A phenylalanine juts from an exposed strand at the heart of this site, with helices to one side and a loop carrying another phenylalanine to the other. The target is a non-specific serine/threonine protein kinase from Nitrososphaerota, or possibly one domain of it, and the binder is a 63-residue miniprotein. Nothing here has been measured: every structure and every effect on binding comes from computation.

Target sequence: MKLLTRGAEAAVYLGDWFGEEAVFKVREPKQYRHPVLDSKIRRLRTLHEASFIAEARRLGVATPLIYFVDQERGEIVMQFLHGRRLKEIINDDVGSGADAVERWCREVGRYVARLHLGRIIHGDLTTSNFIVVGDRLALIDFGLAFYSTRLEDRAVDLHLLDMVAESAHHRVAERVTGAVLEGYREVMGEAEAEKVLRQLKEVERRGRYKKQVD

Starting binder: MKKKLTRKELVELFKELREKKGKSVLIFPGDLSDERKEEILEQLKEAGFKNIFVINESDVKDD

Computed backbone of the complex, before any changes:
């Protein structure tokens, strides 16, 4: 198996699952926790992530197919998506005049609205977590996802995407955020989207003020 | 016995597993032969996985 990434919580590998290319996401034991507590946390987080991957699909958000889940080993085996990360597509499209940014970022907005209407906060909405496979957008990494209908939580979910647009895609940041918001309104509906967007402006104002004071 | 599930029921299965220590879920793509599925299941048992819930993706339907 080939290591793809190693985070604070889990390691992600590319490997073979009975003839299928697959992603193995493994939550390894943490020595700084009591063993019984560690085992319980890893099992809970593994099952929660699998649940969110499955529920997102029910809501019309494409995610990797789950092949295997083992709670005791903290392991999820899932489909490897053969495609390009949205981050790369946006960066390659800069200066080309093509409408790829608008096309895919509008679909991002539609996906986020579907999750929010389904009471799901993704918690890690970056352009690296969206993968374009042929003509379809997919979303990955539900490891930080949780249930909420709070306006603040929805706004913070979108705010991360705005921050990524500014930091990673500065030249086209307004195009990215504009397209995302357009798709979000399409699915969420104008009235509900406006409430979230007002809260998003408030979240953004608080973040800018804190940076200037410190 | 073959079990048909909605996607909602699949989500609930994952939530319920937290209360049933030692359980795994195996989901097959819809085009594997019964012989191949049995072979995979046996290899997982030999690797030490216990109490495996088996689901065929073709049996999972939208609600």
């Amino acid at each position: 198996m080939k290591l793809l990434t190693r985070g604070a919580e889990a390691a992600v590998y590319l490997g073979d699952w009975f003839g299928e290319e697959a992603v193995f996401k493994v939550r390894e034991p943490k020595q700084y926790r009591h063993p019984v507590l560690d085992s319980k946390i890893r099992r809970l987080r593994t099952l929660h992530e699998a649940s969110f991957i499955a529920e997102a699909r029910r809501l019309g958000v494409a995610t990797p197919l789950i092949y295997f889940v083992d709670q005791e080993r903290g392991e999820i085996v899932m489909q490897f998506l053969h495609g390009r990360r949205l981050k790369e597509i946006i960066n390659d499209d800069v200066g080309s005049g093509a409408d790829a940014v608008e096309r895919w970022c509008r679909e991002v907005g539609r996906y986020v609205a579907r999750l929010h209407l389904g009471r799901i906060i993704h918690g890690d909405l970056t352009t690296s977590n969206f993968i374009v496979v042929g003509d379809r957008l997919a979303l990955i990494d539900f490891g930080l996802a949780f249930y909420s209908t709070r306006l603040e939580d929805r706004a913070v979910d979108l705010h991360l995407l705005d921050m990524v647009a500014e930091s990673a895609h500065h030249r086209v940041a307004e195009r990215v955020t504009g397209a995302v918001l357009e798709g979000y309104r399409e699915v969420m509906g104008e009235a509900e989207a406006e409430k979230v967007l007002r809260q998003l402006k408030e979240v953004e104002r608080r973040g800018r003020y804190k940076k200037q004071v410190d | 016995m073959k079990k048909k599930l909605t996607r909602k029921e699949l989500v609930e299965l994952f939530k319920e597993l937290r209360e049933k220590k030692g359980k795994s879920v195996l989901i097959f793509p819809g085009d594997l032969s019964d012989e191949r599925k049995e072979e995979i299941l046996e290899q997982l048992k030999e690797a030490g996985f216990k109490n495996i819930f088996v689901i065929n993706e073709s049996d999972v339907k939208d609600d």

That central residue is the target's Phe68. The binder's first strand runs alongside it, pairing backbone to backbone with target Tyr67 and Val69. The binder's first helix lies against the target's helical face, while its second covers target Phe18. Each mutant is made from, and compared with, the best design so far, called the baseline. Edited residues always belong to the binder.

Ala47Arg/Phe49Tyr appears to improve binding in the model. Ala47, on the second helix, hydrogen-bonds through backbone to target Arg73; arginine gives this up and leans on target Phe18. In the following loop, Tyr49 keeps phenylalanine's contact with target Phe68 and Asp70, leaves Arg73, and adds a hydrogen bond to Asp70 as binder Ser24 loses its own. A hydroxyl suits an aromatic patch bordered by an acid, but either edit could be responsible. Both enter the baseline.

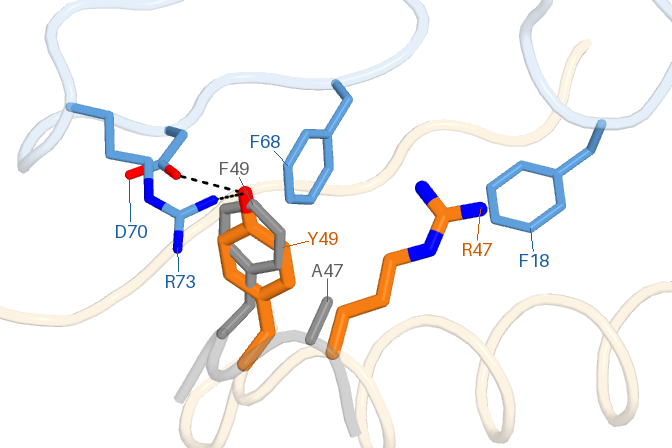
Ala47Arg and Phe49Tyr near target Phe18, Phe68, Asp70 and Arg73, with old side chains gray, new ones orange and target residues blue. Here and below, any dashes link polar atoms that lie close in one sampled model; the text counts only contacts that most of the models share.

The Lys8Arg/Phe14Ser mutation severely compromises predicted affinity. Both positions lie on the first helix, where Lys8 only grazes target Arg58 but Phe14 nestles among target Ala50, Ser51, Ala54, Ile66 and Val69. The mutant cannot be placed reliably on the target. Small, polar serine would leave that largely hydrophobic pocket empty, making it the likelier culprit.

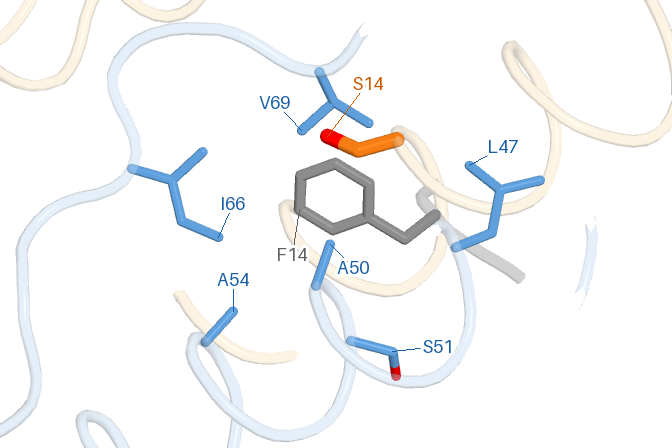
Phe14Ser, overlaid on the earlier pose, among target Ala50, Ser51, Ala54, Ile66 and Val69.

If Ser24Leu/Arg36Ala goes ahead, the baseline is expected to remain by far the better binder. Ser24, on the first strand, touches target Phe68, and Arg36, on the second helix, hydrogen-bonds to the backbone of target Phe18. No dependable complex emerges. Leucine might crowd the strand pairing, though the two edits cannot be separated.

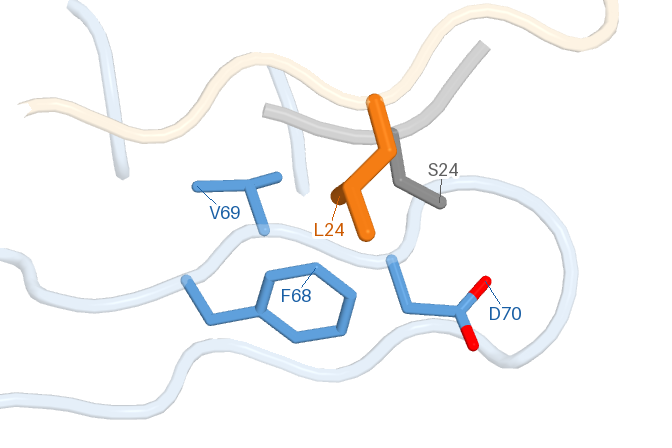
Ser24Leu, overlaid on the earlier pose, beside target Phe68, Val69 and Asp70.

With Pro29Val/Leu44Tyr, the binder is predicted to hold the target much more loosely. Pro29, just past the first strand, rests against target Tyr67, while Leu44 reaches from the second helix into the target's aromatic cluster of Trp17, Phe18 and Phe68. The mutant's position is uncertain. Tyrosine may be too bulky for a space that fits leucine, and removing proline may loosen the loop.

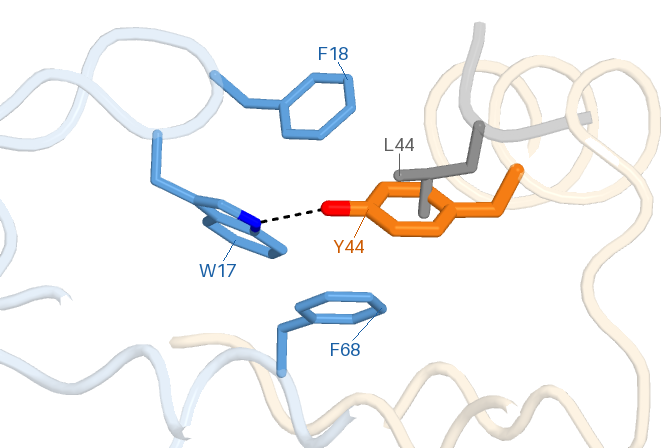
Leu44Tyr beside target Trp17, Phe18 and Phe68.

Computed binding after Phe14Tyr/Glu57Asp is worse than that of the baseline. Tyr14 stays in the pocket but loses contact with target Ile66. Asp57, in the binder's tail, sits against target Leu65, which glutamate only brushed. Elsewhere, binder Arg18 loses a backbone hydrogen bond with target Arg43. Burying a hydroxyl among mostly nonpolar groups is a plausible cost, though not an isolated one.

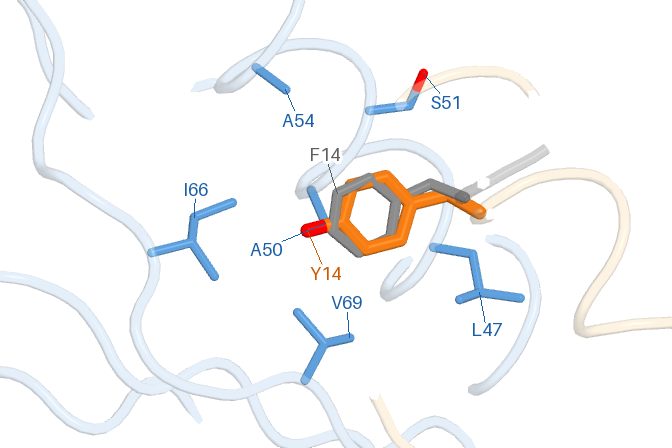
Phe14Tyr among target Ala50, Ser51, Ala54, Ile66 and Val69.

Lys23Thr/Arg36His yields a binder predicted to grip the target far more firmly. Thr23, in the loop before the first strand, keeps lysine's backbone hydrogen bond with target Gln71. His36 gives up arginine's bond to target Phe18 and hardly reaches that residue. These contacts do not explain the gain, but they suggest that the Arg36 bond is dispensable and was not, by itself, the trouble with Ser24Leu/Arg36Ala. Both edits are carried forward.

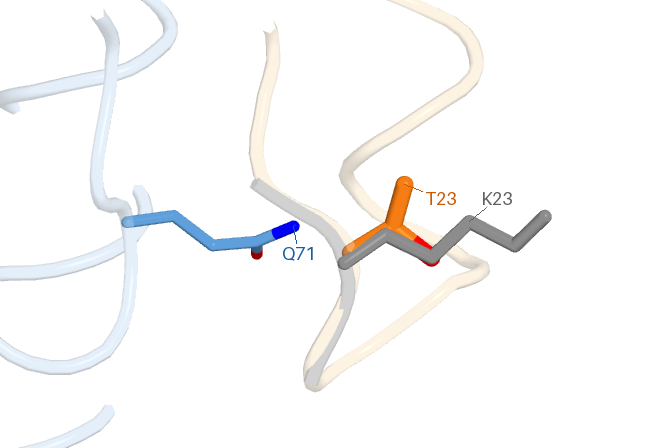
Lys23Thr beside target Gln71.

Arg18His/Lys21Pro appears, by prediction, to strengthen binding. At the end of the first helix, His18 retains contact with target Leu44 but drops the backbone bond with Arg43. In the next loop, Lys21 had lain against that same arginine, whereas Pro21 just skims target Gln71 and Glu72. Binder Leu17 now settles against Gln71, and binder Pro29 leaves target Tyr67. Removing positive charges near Arg43 may ease repulsion, and proline may steady the turn. The pair joins the baseline.

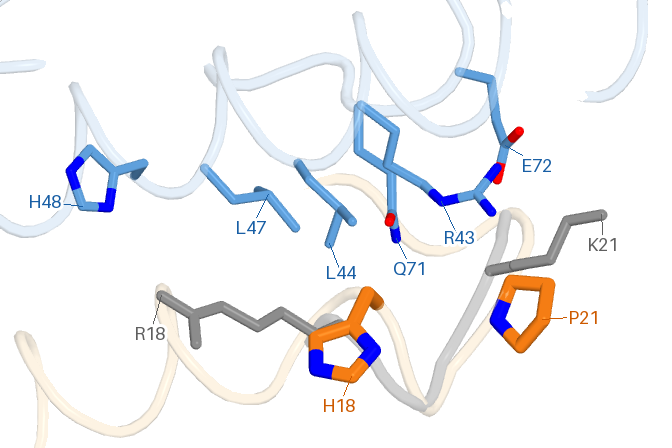
Arg18His and Lys21Pro near target Arg43, Leu44, Leu47, Gln71 and Glu72.

The Leu5Ile/Leu32Arg mutation leaves modelled affinity about where it was. Neither loop leucine has a lasting contact with the target, nor does Ile5. Arg32, however, hydrogen-bonds to the backbone of target Trp17 and Phe18, lies against Phe18 and forms a salt bridge with Glu20. Such exposed polar contacts may barely repay the cost of displacing water. The baseline stays.

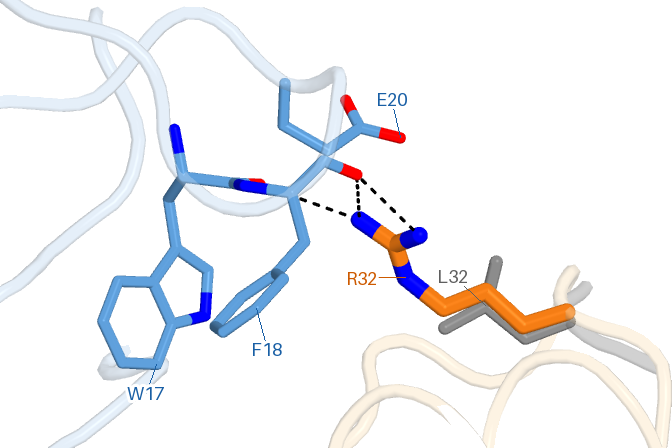
Leu32Arg beside target Trp17, Phe18 and Glu20.

Should Lys15Pro/Leu17Ile go ahead, the baseline will keep a wide lead in predicted binding. On the first helix, Lys15 lies along target Tyr147 and hydrogen-bonds to it, while Leu17 touches target Leu47 and Gln71. The mutant finds no trustworthy docking position. Proline breaks helical hydrogen bonding and isoleucine branches close to the backbone, so either could distort this helix.

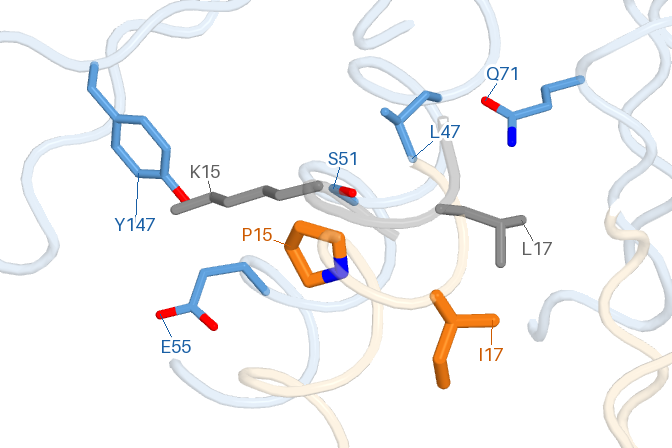
Lys15Pro and Leu17Ile near target Leu47, Ser51, Glu55, Gln71 and Tyr147.

With Lys8Arg/Lys20Met, the binder is expected to hold the target much as the baseline does. Arg8 makes fuller contact with target Arg58 than lysine did, but brings like charges together. Met20, in the loop after the first helix, keeps the backbone bond with target Gln71. Neither edit is kept, although seeing Arg8 tolerated strengthens the case against Phe14Ser.

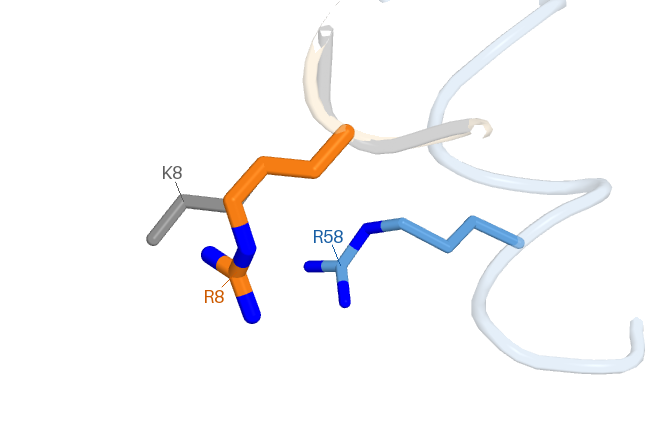
Lys8Arg beside target Arg58.

Predicted binding after Phe14Met/Tyr49Met falls far below that of the baseline. Phe14 fills the target's pocket, and Tyr49 covers target Phe68 while bonding to Asp70; with both replaced, the model cannot settle on a complex. Flexible methionine probably mimics these flat rings poorly, and it lacks tyrosine's hydroxyl. Which loss matters more is unresolved.

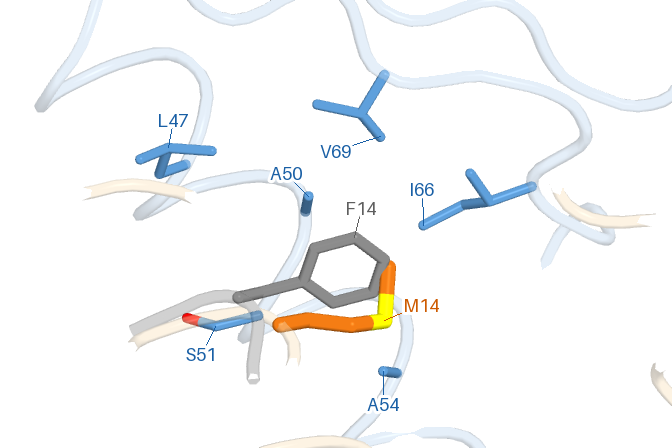
Phe14Met, overlaid on the earlier pose, among target Ala50, Ser51, Ala54, Ile66 and Val69.

Glu19Lys/Lys45Arg yields a binder computed to grip about as firmly as the baseline. These positions, on the first and second helices, have no persistent target contact before or after, which probably explains why even a charge reversal passes unnoticed. Binder Pro29 regains target Tyr67 and binder Arg47 leaves target Phe18. The baseline is unchanged.

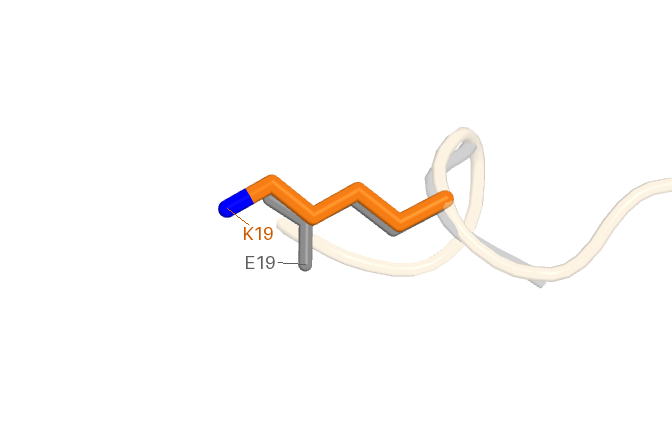
Glu19Lys, with no target residue close enough to draw.

Val11Ile/Ile27Lys appears to impair binding badly in the model. Val11, on the first helix, meets target Ala54 and Glu55. Ile27, on the first strand, lies against target Ile66 and Tyr67 and pairs with the latter's backbone. No credible bound arrangement is found. Lysine would push a charge into this hydrophobic seam, although the larger residue at position 11 could also contribute.

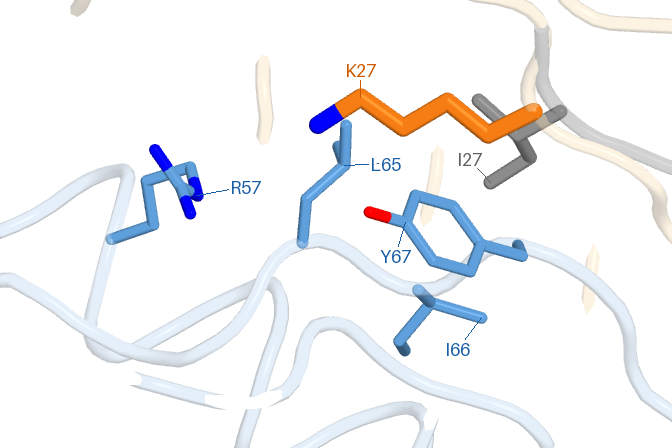
Ile27Lys, overlaid on the earlier pose, near target Arg57, Leu65, Ile66 and Tyr67.

The Phe14Tyr/Val25Tyr mutation lowers predicted affinity. This time Tyr14 keeps all of phenylalanine's neighbors, and Tyr25, on the strand, preserves backbone pairing with target Val69. However, binder Arg7 and Leu10 lose their snug contact with target Arg57 and Ala54, as if added bulk were nudging the helix away. Both mutants carrying Tyr14 fare worse, which casts suspicion on its hydroxyl without proving the point.

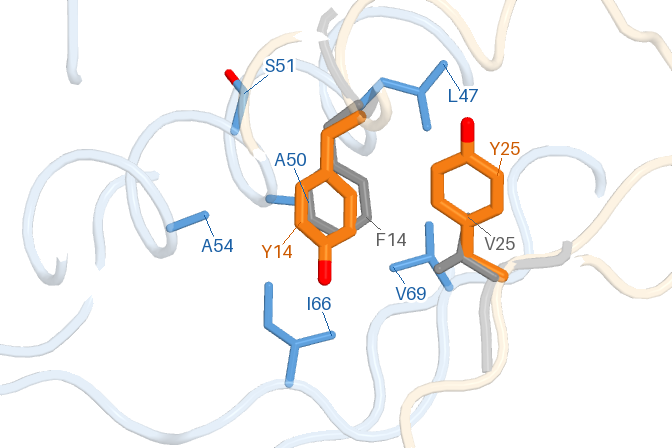
Phe14Tyr and Val25Tyr near target Leu47, Ala50, Ser51, Ala54, Ile66 and Val69.

If Lys15Tyr/Ile27Trp goes ahead, the baseline is predicted to remain much the stronger binder. Tyr15 escapes lysine's like-charge encounter with target Arg119 but forfeits its hold on Tyr147. Trp27 keeps isoleucine's contacts and strand pairing, yet binder Arg7, Leu10 and Leu17 loosen from target Arg57, Ala54 and Gln71, even as His18 reaches target Leu47. The lost hydrogen bond, the oversized ring or both may be responsible.

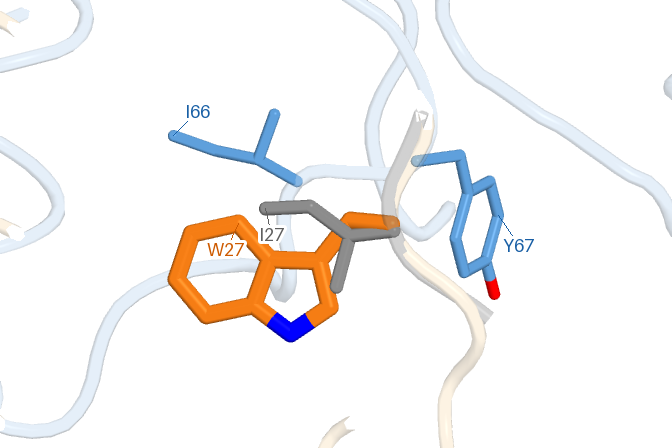
Ile27Trp beside target Ile66 and Tyr67.

The best design overall is therefore Arg18His/Lys21Pro/Lys23Thr/Arg36His/Ala47Arg/Phe49Tyr, with a confidently modelled interface and far better predicted binding than the starting binder.

Final binder: MKKKLTRKELVELFKELHEKPGTSVLIFPGDLSDEHKEEILEQLKERGYKNIFVINESDVKDD

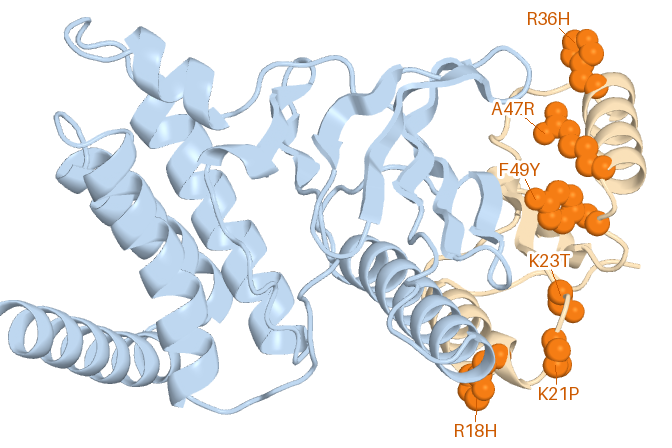
The final complex, with the target pale blue, the binder pale orange and side chains that differ from the start shown as orange spheres.

For this target, the predictions favor a hydrophobic core built around paired strands. Binder position 14 does best with phenylalanine, in the pocket between target Ala54, Ile66 and Val69. Positions 25 and 27 pair with the backbone of target Val69 and Tyr67, and compact, branched valine and isoleucine appear to suit them. Leu44 and Tyr49 cover target Phe68, with Tyr49 also bonding to Asp70 and Arg47 lying against Phe18, while Lys15 holds target Tyr147.

At the rim, the predictions favor His18, Pro21, Thr23 and His36 over the original lysines and arginines, although these were tested only in pairs. They give little reason to alter positions away from the target or to add exposed salt bridges. They argue against shrinking or hydroxylating Phe14, putting charge or extra bulk in the strand seam, crowding the target's aromatic cluster, and placing proline within the first helix.